# Fitting a nanobody to the strands of a Bernalvirus minor tail protein

Beta strands pose an awkward chemical problem. Their side chains can mix grease with charge, while any exposed backbone needs hydrogen-bond partners at just the right spacing. On the Bernalvirus minor tail protein, a binder faces a site built mostly of strands, with leucine, proline and tryptophan among charged residues.

The target, possibly one domain of the full protein: MSLKTFKQDPTARLDYPVDWSAYLEPGDSIATATARTDTPGDGFTVEDPVALLEDTTIVWIATNNAALGTYTVSVHIVTVAGREDERSIKIQVTEQ

The starting nanobody, 124 residues long: QVQLVESGGGLVQTGDSLRLSCAASGRSLSDYITGWFRQAPGKERELVAAILSHPHFRYYADFAKGRFTISRDNAKNMLYLRMSSLKPEDTAVYYCAAADTKNGTFKRYNIDYWGQGTQVTVSS

The predicted pose of the binder on its target:
């Protein structure tokens, strides 16, 4: 299954959900979450902290006139039961 | 600062529908995680539904799925909750809520702005 790709204008600041409900065992929950970009680019900002809504992590990304192109953003969680996993999304910085 | 005012609550019968409104002033709701909570007598305030700005993500608690719809009108700075097939268990005070993303978790104790609440009472 290919990574979900989202388009974002070079000057935008938008929130992106990542749903972990299929990963989490019954009774388990997200304890911590972090995010980063694996694609270097001046201005492309993955904001701290990652927000949490139940089993969904919410990542705010500001593009700050970063170069046009596709950026990979990875979200890492640690659950209360001590499990860890990582999901990635792609952000295509492009003029709309 | 954001100020939130709920309206649309009332006394209804089992099976009825009701639409709650939340008028925001000050800042745009699109800058926040926004949603509805409810508090039944003797219970803690619990999340009902939440909405994000992009990509139009909507979350519903299990009890709300299939019966409730959250929506937001950014031009009017309004948040809505349409409730259908209401049951006596839905009786509660319903609160509009908004939280800054830097609070980390969208839970009752991390909410920056609450409305005053609107009572919904569903009779059998």
């Amino acid at each position: 299954m290919s990574l979900k790709t989202f388009k974002q204008d070079p000057t935008a600041r938008l929130d992106y959900p990542v749903d972990w409900s299929a990963y989490l065992e019954p009774g388990d929950s997200i304890a911590t979450a972090t995010a980063r970009t694996d694609t270097p680019g001046d201005g492309f900002t993955v904001e701290d902290p990652v927000a949490l809504l139940e089993d969904t992590t919410i990542v705010w990304i500001a593009t700050n006139n970063a170069a046009l192109g596709t950026y990979t953003v990875s979200v890492h969680i640690v659950t209360v039961a001590g499990r860890e996993d990582e999901r990635s999304i792609k952000i295509q910085v492009t003029e709309q | 600062q954001v100020q939130l005012v709920e309206s649309g609550g009332g006394l209804v019968q089992t099976g009825d529908s009701l639409r709650l409104s939340c008028a925001a002033s000050g800042r745009s709701l699109s800058d926040y995680i926004t949603g509805w909570f409810r508090q039944a007598p003797g219970k803690e305030r619990e999340l009902v539904a939440a909405i994000l700005s992009h990509p139009h993500f909507r979350y519903y608690a299990d009890f709300a799925k299939g019966r409730f719809t959250i929506s937001r009108d950014n031009a009017k700075n309004m948040l809505y909750l349409r409730m259908s097939s209401l049951k006596p268990e839905d009786t509660a005070v319903y609160y509009c809520a908004a939280a800054d993303t830097k609070n980390g978790t969208f839970k009752r104790y991390n909410i920056d702005y609450w409305g005053q609440g609107t009572q919904v009472t569903v009779s059998s």

Numbering runs sequentially along each chain, without an antibody scheme. Every structure and binding outcome here is computed, not measured. Each candidate is built from, and compared with, the best design so far, called the working design. Edits always refer to the binder.

## CDR2 and its neighbouring loops

What does H54->T/F57->Y do in CDR2?

Prediction: Affinity rises, and this becomes the working design. Like the histidine, T54 makes a backbone hydrogen bond to target D15 and touches target Y16, though it gives up target L14. Y57 keeps the ring's contact with target P17 and T56 and adds a hydrogen bond to T56. Binder I33 also reaches target I58. The new hydroxyl plausibly helps, but neither edit is tested alone.

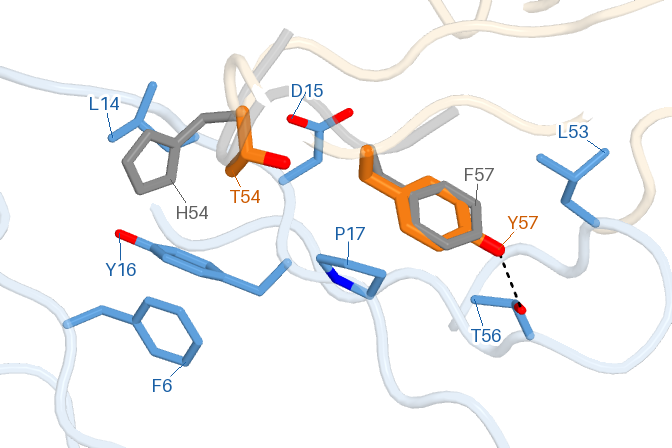
H54->T/F57->Y near target D15, Y16, P17 and T56, with old side chains in gray, new ones in orange and target residues in blue. Each close-up shows one of several predicted models, with close polar atoms joined by dashes; the text follows the consensus of the predictions, so the two can differ.

How does D31->E/S53->G, spanning CDR1 and CDR2, fare?

Prediction: Binding becomes far less likely, and the model cannot place the nanobody reliably. D31 only grazes target R13 and W60, while S53 makes a backbone hydrogen bond to target D15. Glycine keeps that backbone but may leave the loop too flexible.

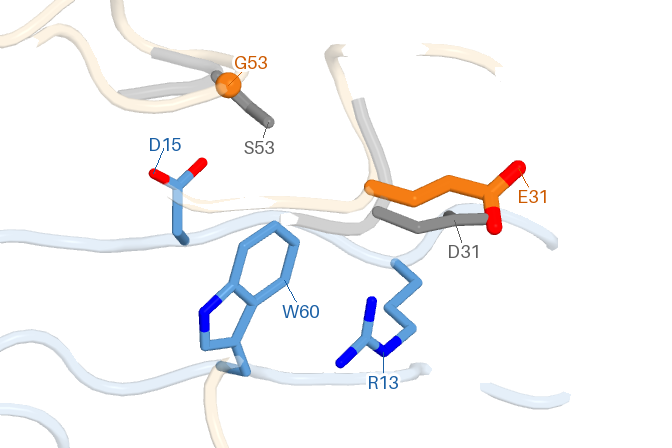
D31->E/S53->G with target R13, D15 and W60.

What about S53->P in CDR2 with K102->S in CDR3?

Prediction: Affinity falls sharply, with no dependable pose. Proline restricts the backbone where S53 bonds to target D15, and serine shortens a lysine that just brushes target P49. Neither can be singled out.

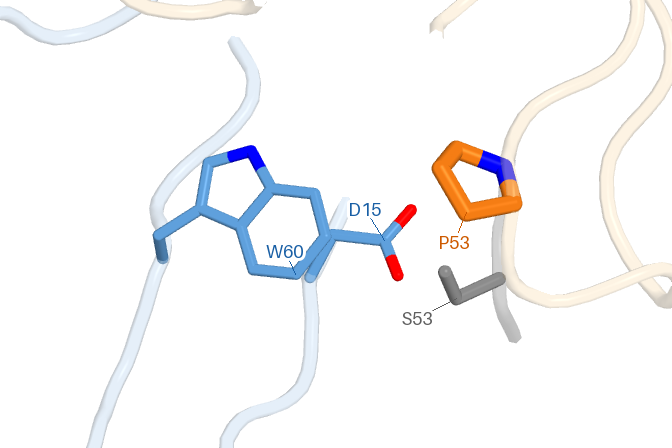
S53->P beside target D15 and W60.

Does L52->D/T101->V suit these two loops?

Prediction: The candidate is much less likely to bind, and its position is uncertain. Binder L52 rests against target D15, P17 and I58, so aspartate would bring a negative charge to a greasy patch beside another acid. Valine removes the hydroxyl from T101, which lies against target W60.

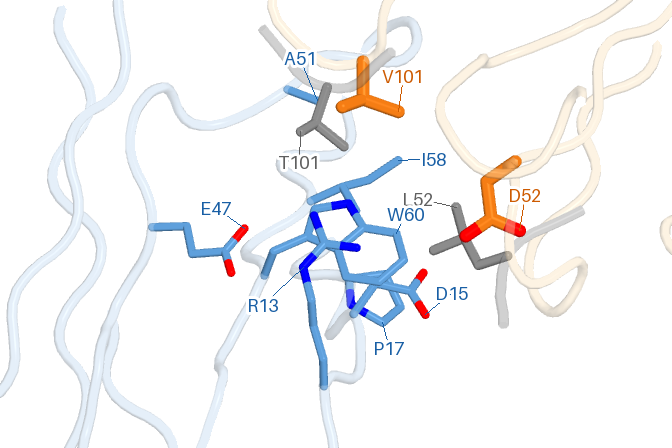
L52->D/T101->V among target D15, P17, I58 and W60.

What happens with T101->M/G104->V, both in CDR3?

Prediction: Affinity drops steeply, and no convincing complex forms. G104 pairs backbone to backbone with target L52, an arrangement that branched valine may strain. Methionine may also be too long for the spot beside target W60.

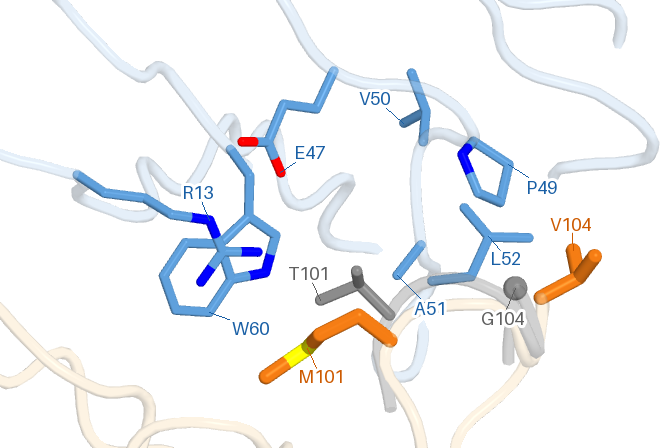
T101->M/G104->V near target P49, L52 and W60.

And L52->Y/T101->V?

Prediction: Binding is again far less likely, without a reliable pose. Tyrosine could crowd the space that leucine fills against target P17 and I58. However, both candidates so far that replace binder L52 also carry V101, so the blame remains shared.

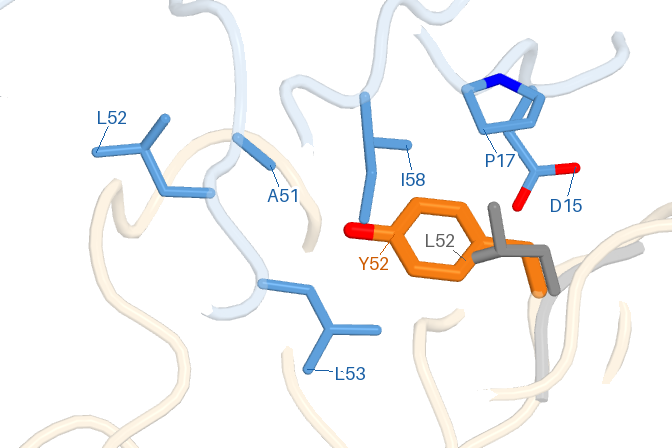
L52->Y, laid onto the earlier design's pose, with target D15, P17 and I58.

How does L29->I/S53->P/P55->S change CDR1 and CDR2?

Prediction: Affinity rises sharply, making this the working design. P53 trades serine's backbone bond to target D15 for contact with target W60. S55 replaces a proline that has no steady contact in the preceding design, bonding to target D15 through both backbone and side chain and touching target P17. Position 29 makes no lasting contact either way.

Elsewhere, binder L47 meets target E54, T54 meets target W60 and T105 meets target L52, while I33 leaves target I58. Since P53 also appears in a losing candidate, context seems to matter: moving the proline may reshape the loop and let position 55 donate hydrogen bonds.

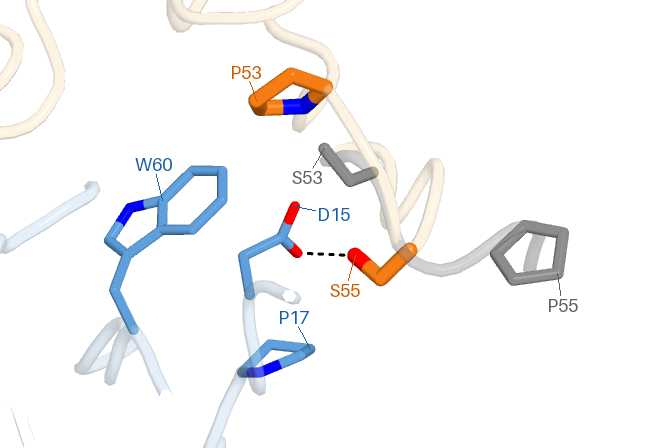
S53->P/P55->S with target D15, P17 and W60.

## The CDR2 flank and the CDR3 backbone

What follows from Y57->F/G104->H/F106->R?

Prediction: The model rates binding far less likely. F57 loses the hydrogen bond to target T56, and H104 loses the backbone pairing with target L52. R106 keeps its own pairing there but no longer covers target L53. The nanobody shifts: K102 reaches target R13, but binder D31 loses its salt bridge to that arginine, and binder L47 and T54 slip off target E54 and W60, respectively.

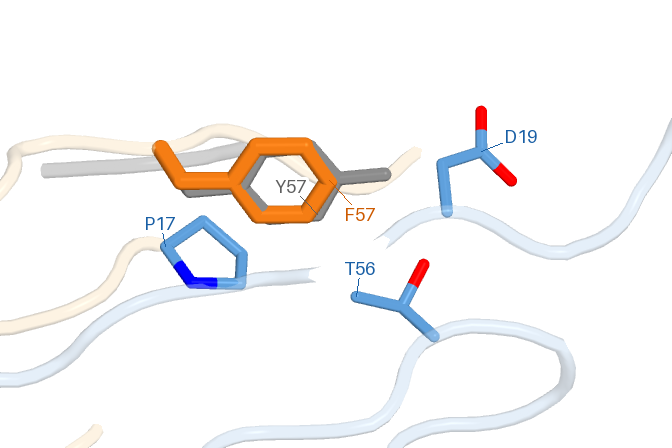
Y57->F near target P17, D19 and T56.

Is the answer different for Y57->F/F106->W, which keeps both positions aromatic?

Prediction: Affinity still falls a long way. W106 preserves the backbone bond to target L52 and the contact with target L53. The only interaction lost is the bond from Y57 to target T56, which suggests the hydroxyl matters, although tryptophan's bulk could carry its own cost.

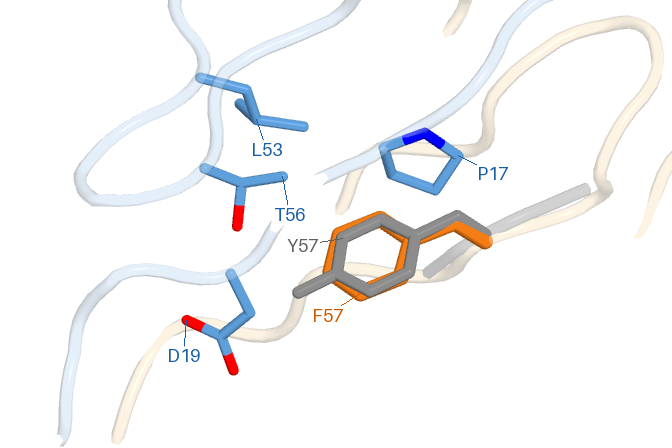
Y57->F with target P17, L53 and T56.

Where does L52->I/Y59->K/T101->N lead?

Prediction: It is far less likely to bind, and the model settles on no clear placement. Isoleucine changes the shape presented to target P17 and I58. Lysine removes a ring lying across target L53 and E54, and asparagine replaces a threonine that now bonds to target R13 and touches target W60. Any of these could be responsible.

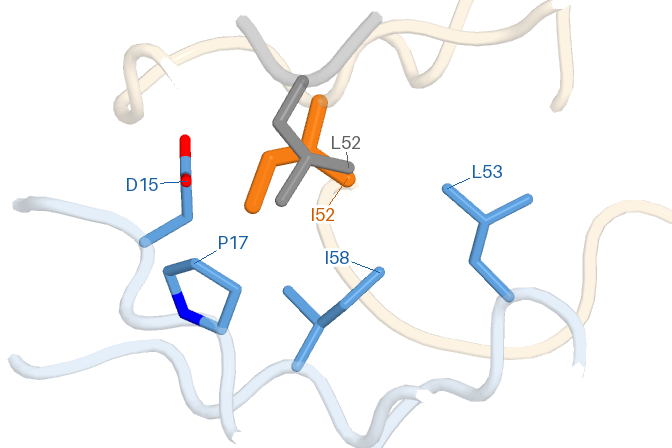
L52->I, laid onto the earlier design's pose, near target D15, P17 and I58.

What is the effect of Y57->F/Y59->G/G104->R?

Prediction: Affinity drops substantially. G59 hardly reaches target L53, where tyrosine covers both L53 and E54. F57 picks up target L53 but loses its bond to target T56. Salt bridges from binder D31 to target R13 and from binder K107 to target E54 also go. R104 retains the backbone pairing and touches target P49, so that pairing does not strictly require glycine.

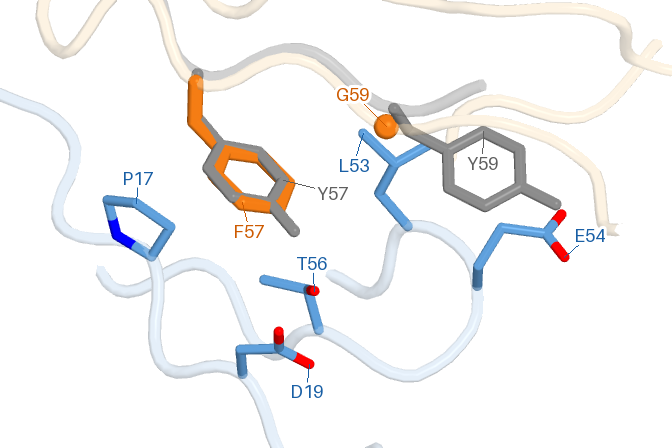
Y57->F/Y59->G with target P17, L53, E54 and T56.

## Around target D15, T56 and W60

How does CDR2 take P53->A/T54->R?

Prediction: Binding becomes much less likely. A53 keeps contact with target W60 and even adds a backbone bond to target D15. But R54 retains only the backbone bond out of threonine's hydrogen bonds to D15, and leaves W60. Binder S55 also loses a bond to D15, and D31 its salt bridge to target R13. An opposite charge near the aspartate seems a poor substitute for well-placed hydroxyls.

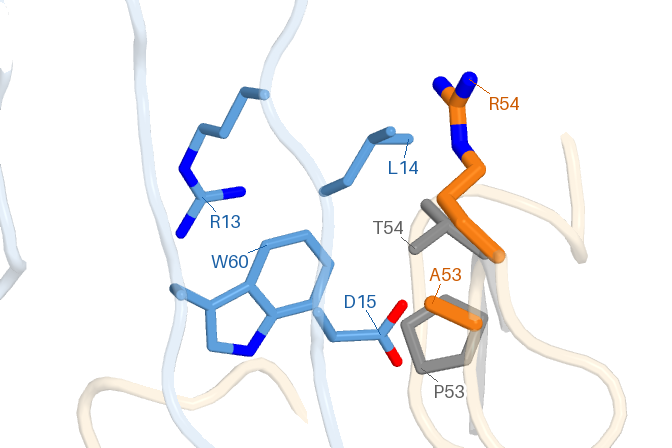
P53->A/T54->R beside target L14, D15 and W60.

What does Y57->F/Y59->R/K102->N bring?

Prediction: Affinity falls heavily. R59 keeps contact with target L53 and E54 and forms a salt bridge to target D19, while N102 merely skims target D48 and P49. F57 lacks the bond to target T56, and binder K107 loses its bridge to target E54. The new ion pair apparently cannot cover those losses.

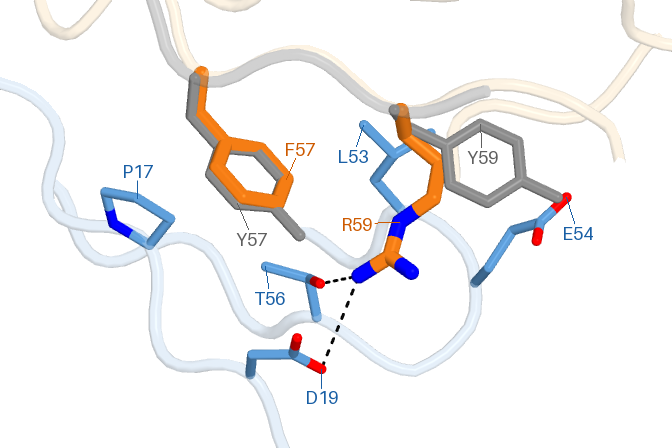
Y57->F/Y59->R near target D19, L53, E54 and T56.

How about P53->D/T54->Y/Y57->F, all within CDR2?

Prediction: The candidate is far less likely to bind, with no trustworthy pose. Aspartate replaces the proline against target W60 and may repel target D15. A large ring displaces the threonine that bonds to D15, and the hydroxyl facing target T56 goes too.

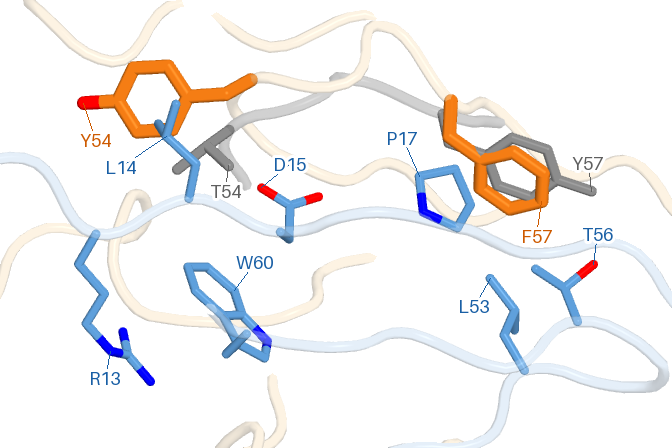
P53->D/T54->Y/Y57->F, showing positions 54 and 57 with target D15, T56 and W60.

What comes of P53->N/K102->W/T105->I?

Prediction: Affinity plunges, and the placement is unresolved. Asparagine removes proline's rigidity beside target W60. Tryptophan adds bulk near target P49, and isoleucine enlarges the residue touching target L52. Without a dependable complex, the cause stays open.

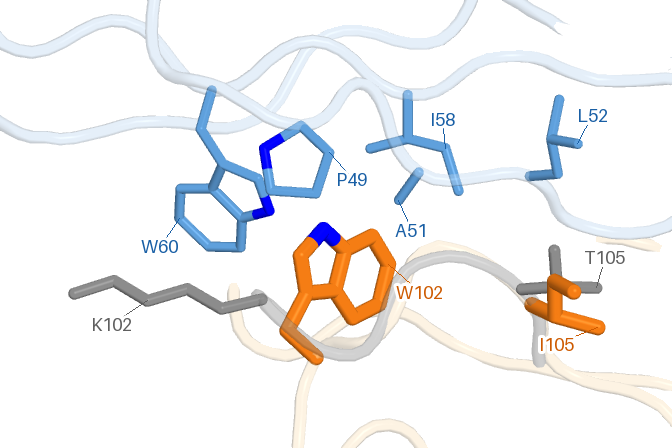
K102->W/T105->I near target P49, A51 and L52.

Does T54->F/S55->G fit the tip of CDR2?

Prediction: Binding is much less likely, and no reliable pose emerges. Both original residues hydrogen-bond to target D15 through their side chains. Neither phenylalanine nor glycine can, which may leave the aspartate short of partners.

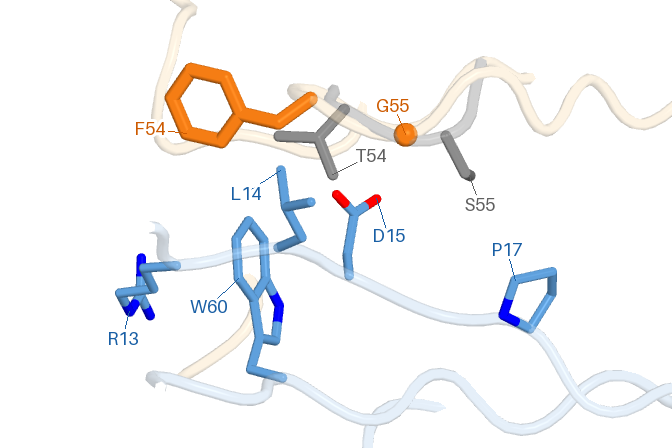
T54->F/S55->G with target L14, D15, P17 and W60.

What does the model make of T54->G/Y57->F?

Prediction: Affinity falls markedly. G54 loses the bonds to target D15 and contact with target L14, only grazing W60. F57 spreads onto target L53 and I58 but cannot bond to T56. The nanobody shifts, moving binder L52 from target D15 and P17 to L53 and breaking the D31 bridge to target R13. New contacts, including binder S55 on target W60, appear not to compensate.

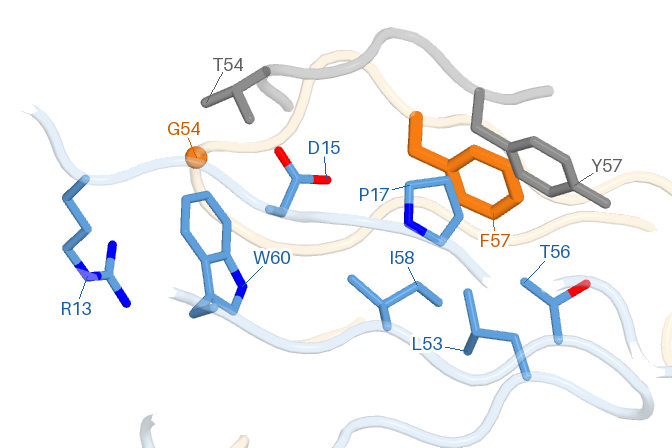
T54->G/Y57->F near target D15, T56, I58 and W60.

How does T54->I/F106->M compare?

Prediction: It is considerably less likely to bind. I54 keeps the backbone bond to target D15 and contact with target W60, but loses the side-chain bonds and target L14. M106 preserves phenylalanine's contacts, while binder K107 loses its bridge to target E54. Isoleucine branches like threonine, so the missing hydroxyl is a reasonable suspect, though not an isolated one.

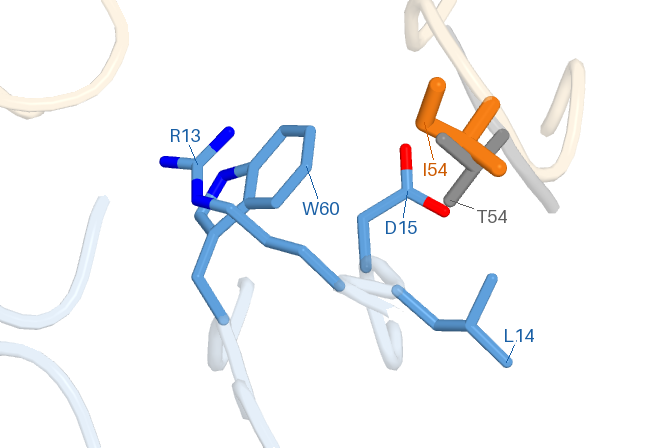
T54->I with target L14, D15 and W60.

What does Y32->L in CDR1 do together with T101->S in CDR3?

Prediction: Affinity rises, and this becomes the working design. S101 hydrogen-bonds to target W60, where threonine rests against that ring and bonds to target R13. Binder K102 now settles against target P49. Position 32 has no steady target contact before or after, so any contribution from it is probably indirect.

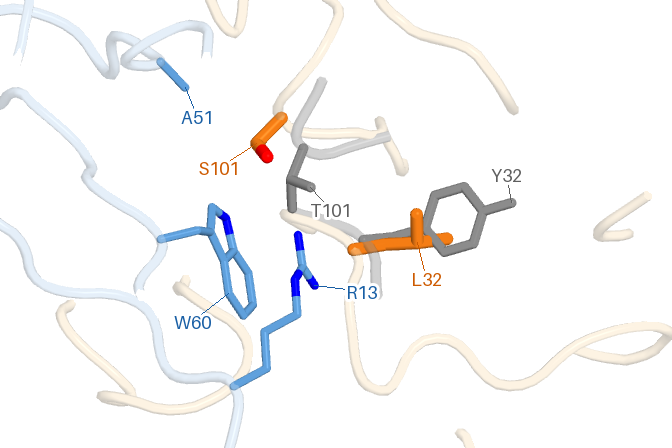
Y32->L/T101->S near target R13, A51 and W60.

## What this surface asks of a binder

The best design overall carries L29->I/Y32->L/S53->P/H54->T/P55->S/F57->Y/T101->S. Its modelled interface is confident, and it is predicted to be far more likely to bind than the starting nanobody.

Its sequence: QVQLVESGGGLVQTGDSLRLSCAASGRSISDLITGWFRQAPGKERELVAAILPTSHYRYYADFAKGRFTISRDNAKNMLYLRMSSLKPEDTAVYYCAAADSKNGTFKRYNIDYWGQGTQVTVSS

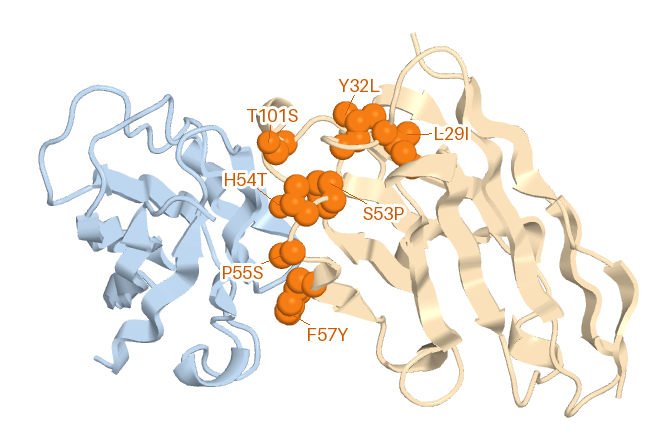
The whole final complex, with the target in pale blue, the binder in pale orange and side chains that differ from the start as orange spheres.

In CDR2, the predictions favor small hydroxyl side chains at 54 and 55 around target D15, with proline at 53 against target W60 when serine occupies 55. They favor leucine at 52 over target P17 and I58, tyrosine at 57 bonding to target T56, and tyrosine at 59 across target L53 and E54.

In CDR3, they favor serine at 101 beside target W60, backbone pairing from G104 and F106 to target L52, the F106 ring on target L53, and a salt bridge from K107 to target E54.

Because edits come in groups, these preferences are inferences. The modelled outcomes argue against removing the hydroxyls at 54, 55 or 57, putting acids at 52 or 53, adding bulk at 54, 101 or 104, and giving up established hydrogen bonds for extra charge or grease.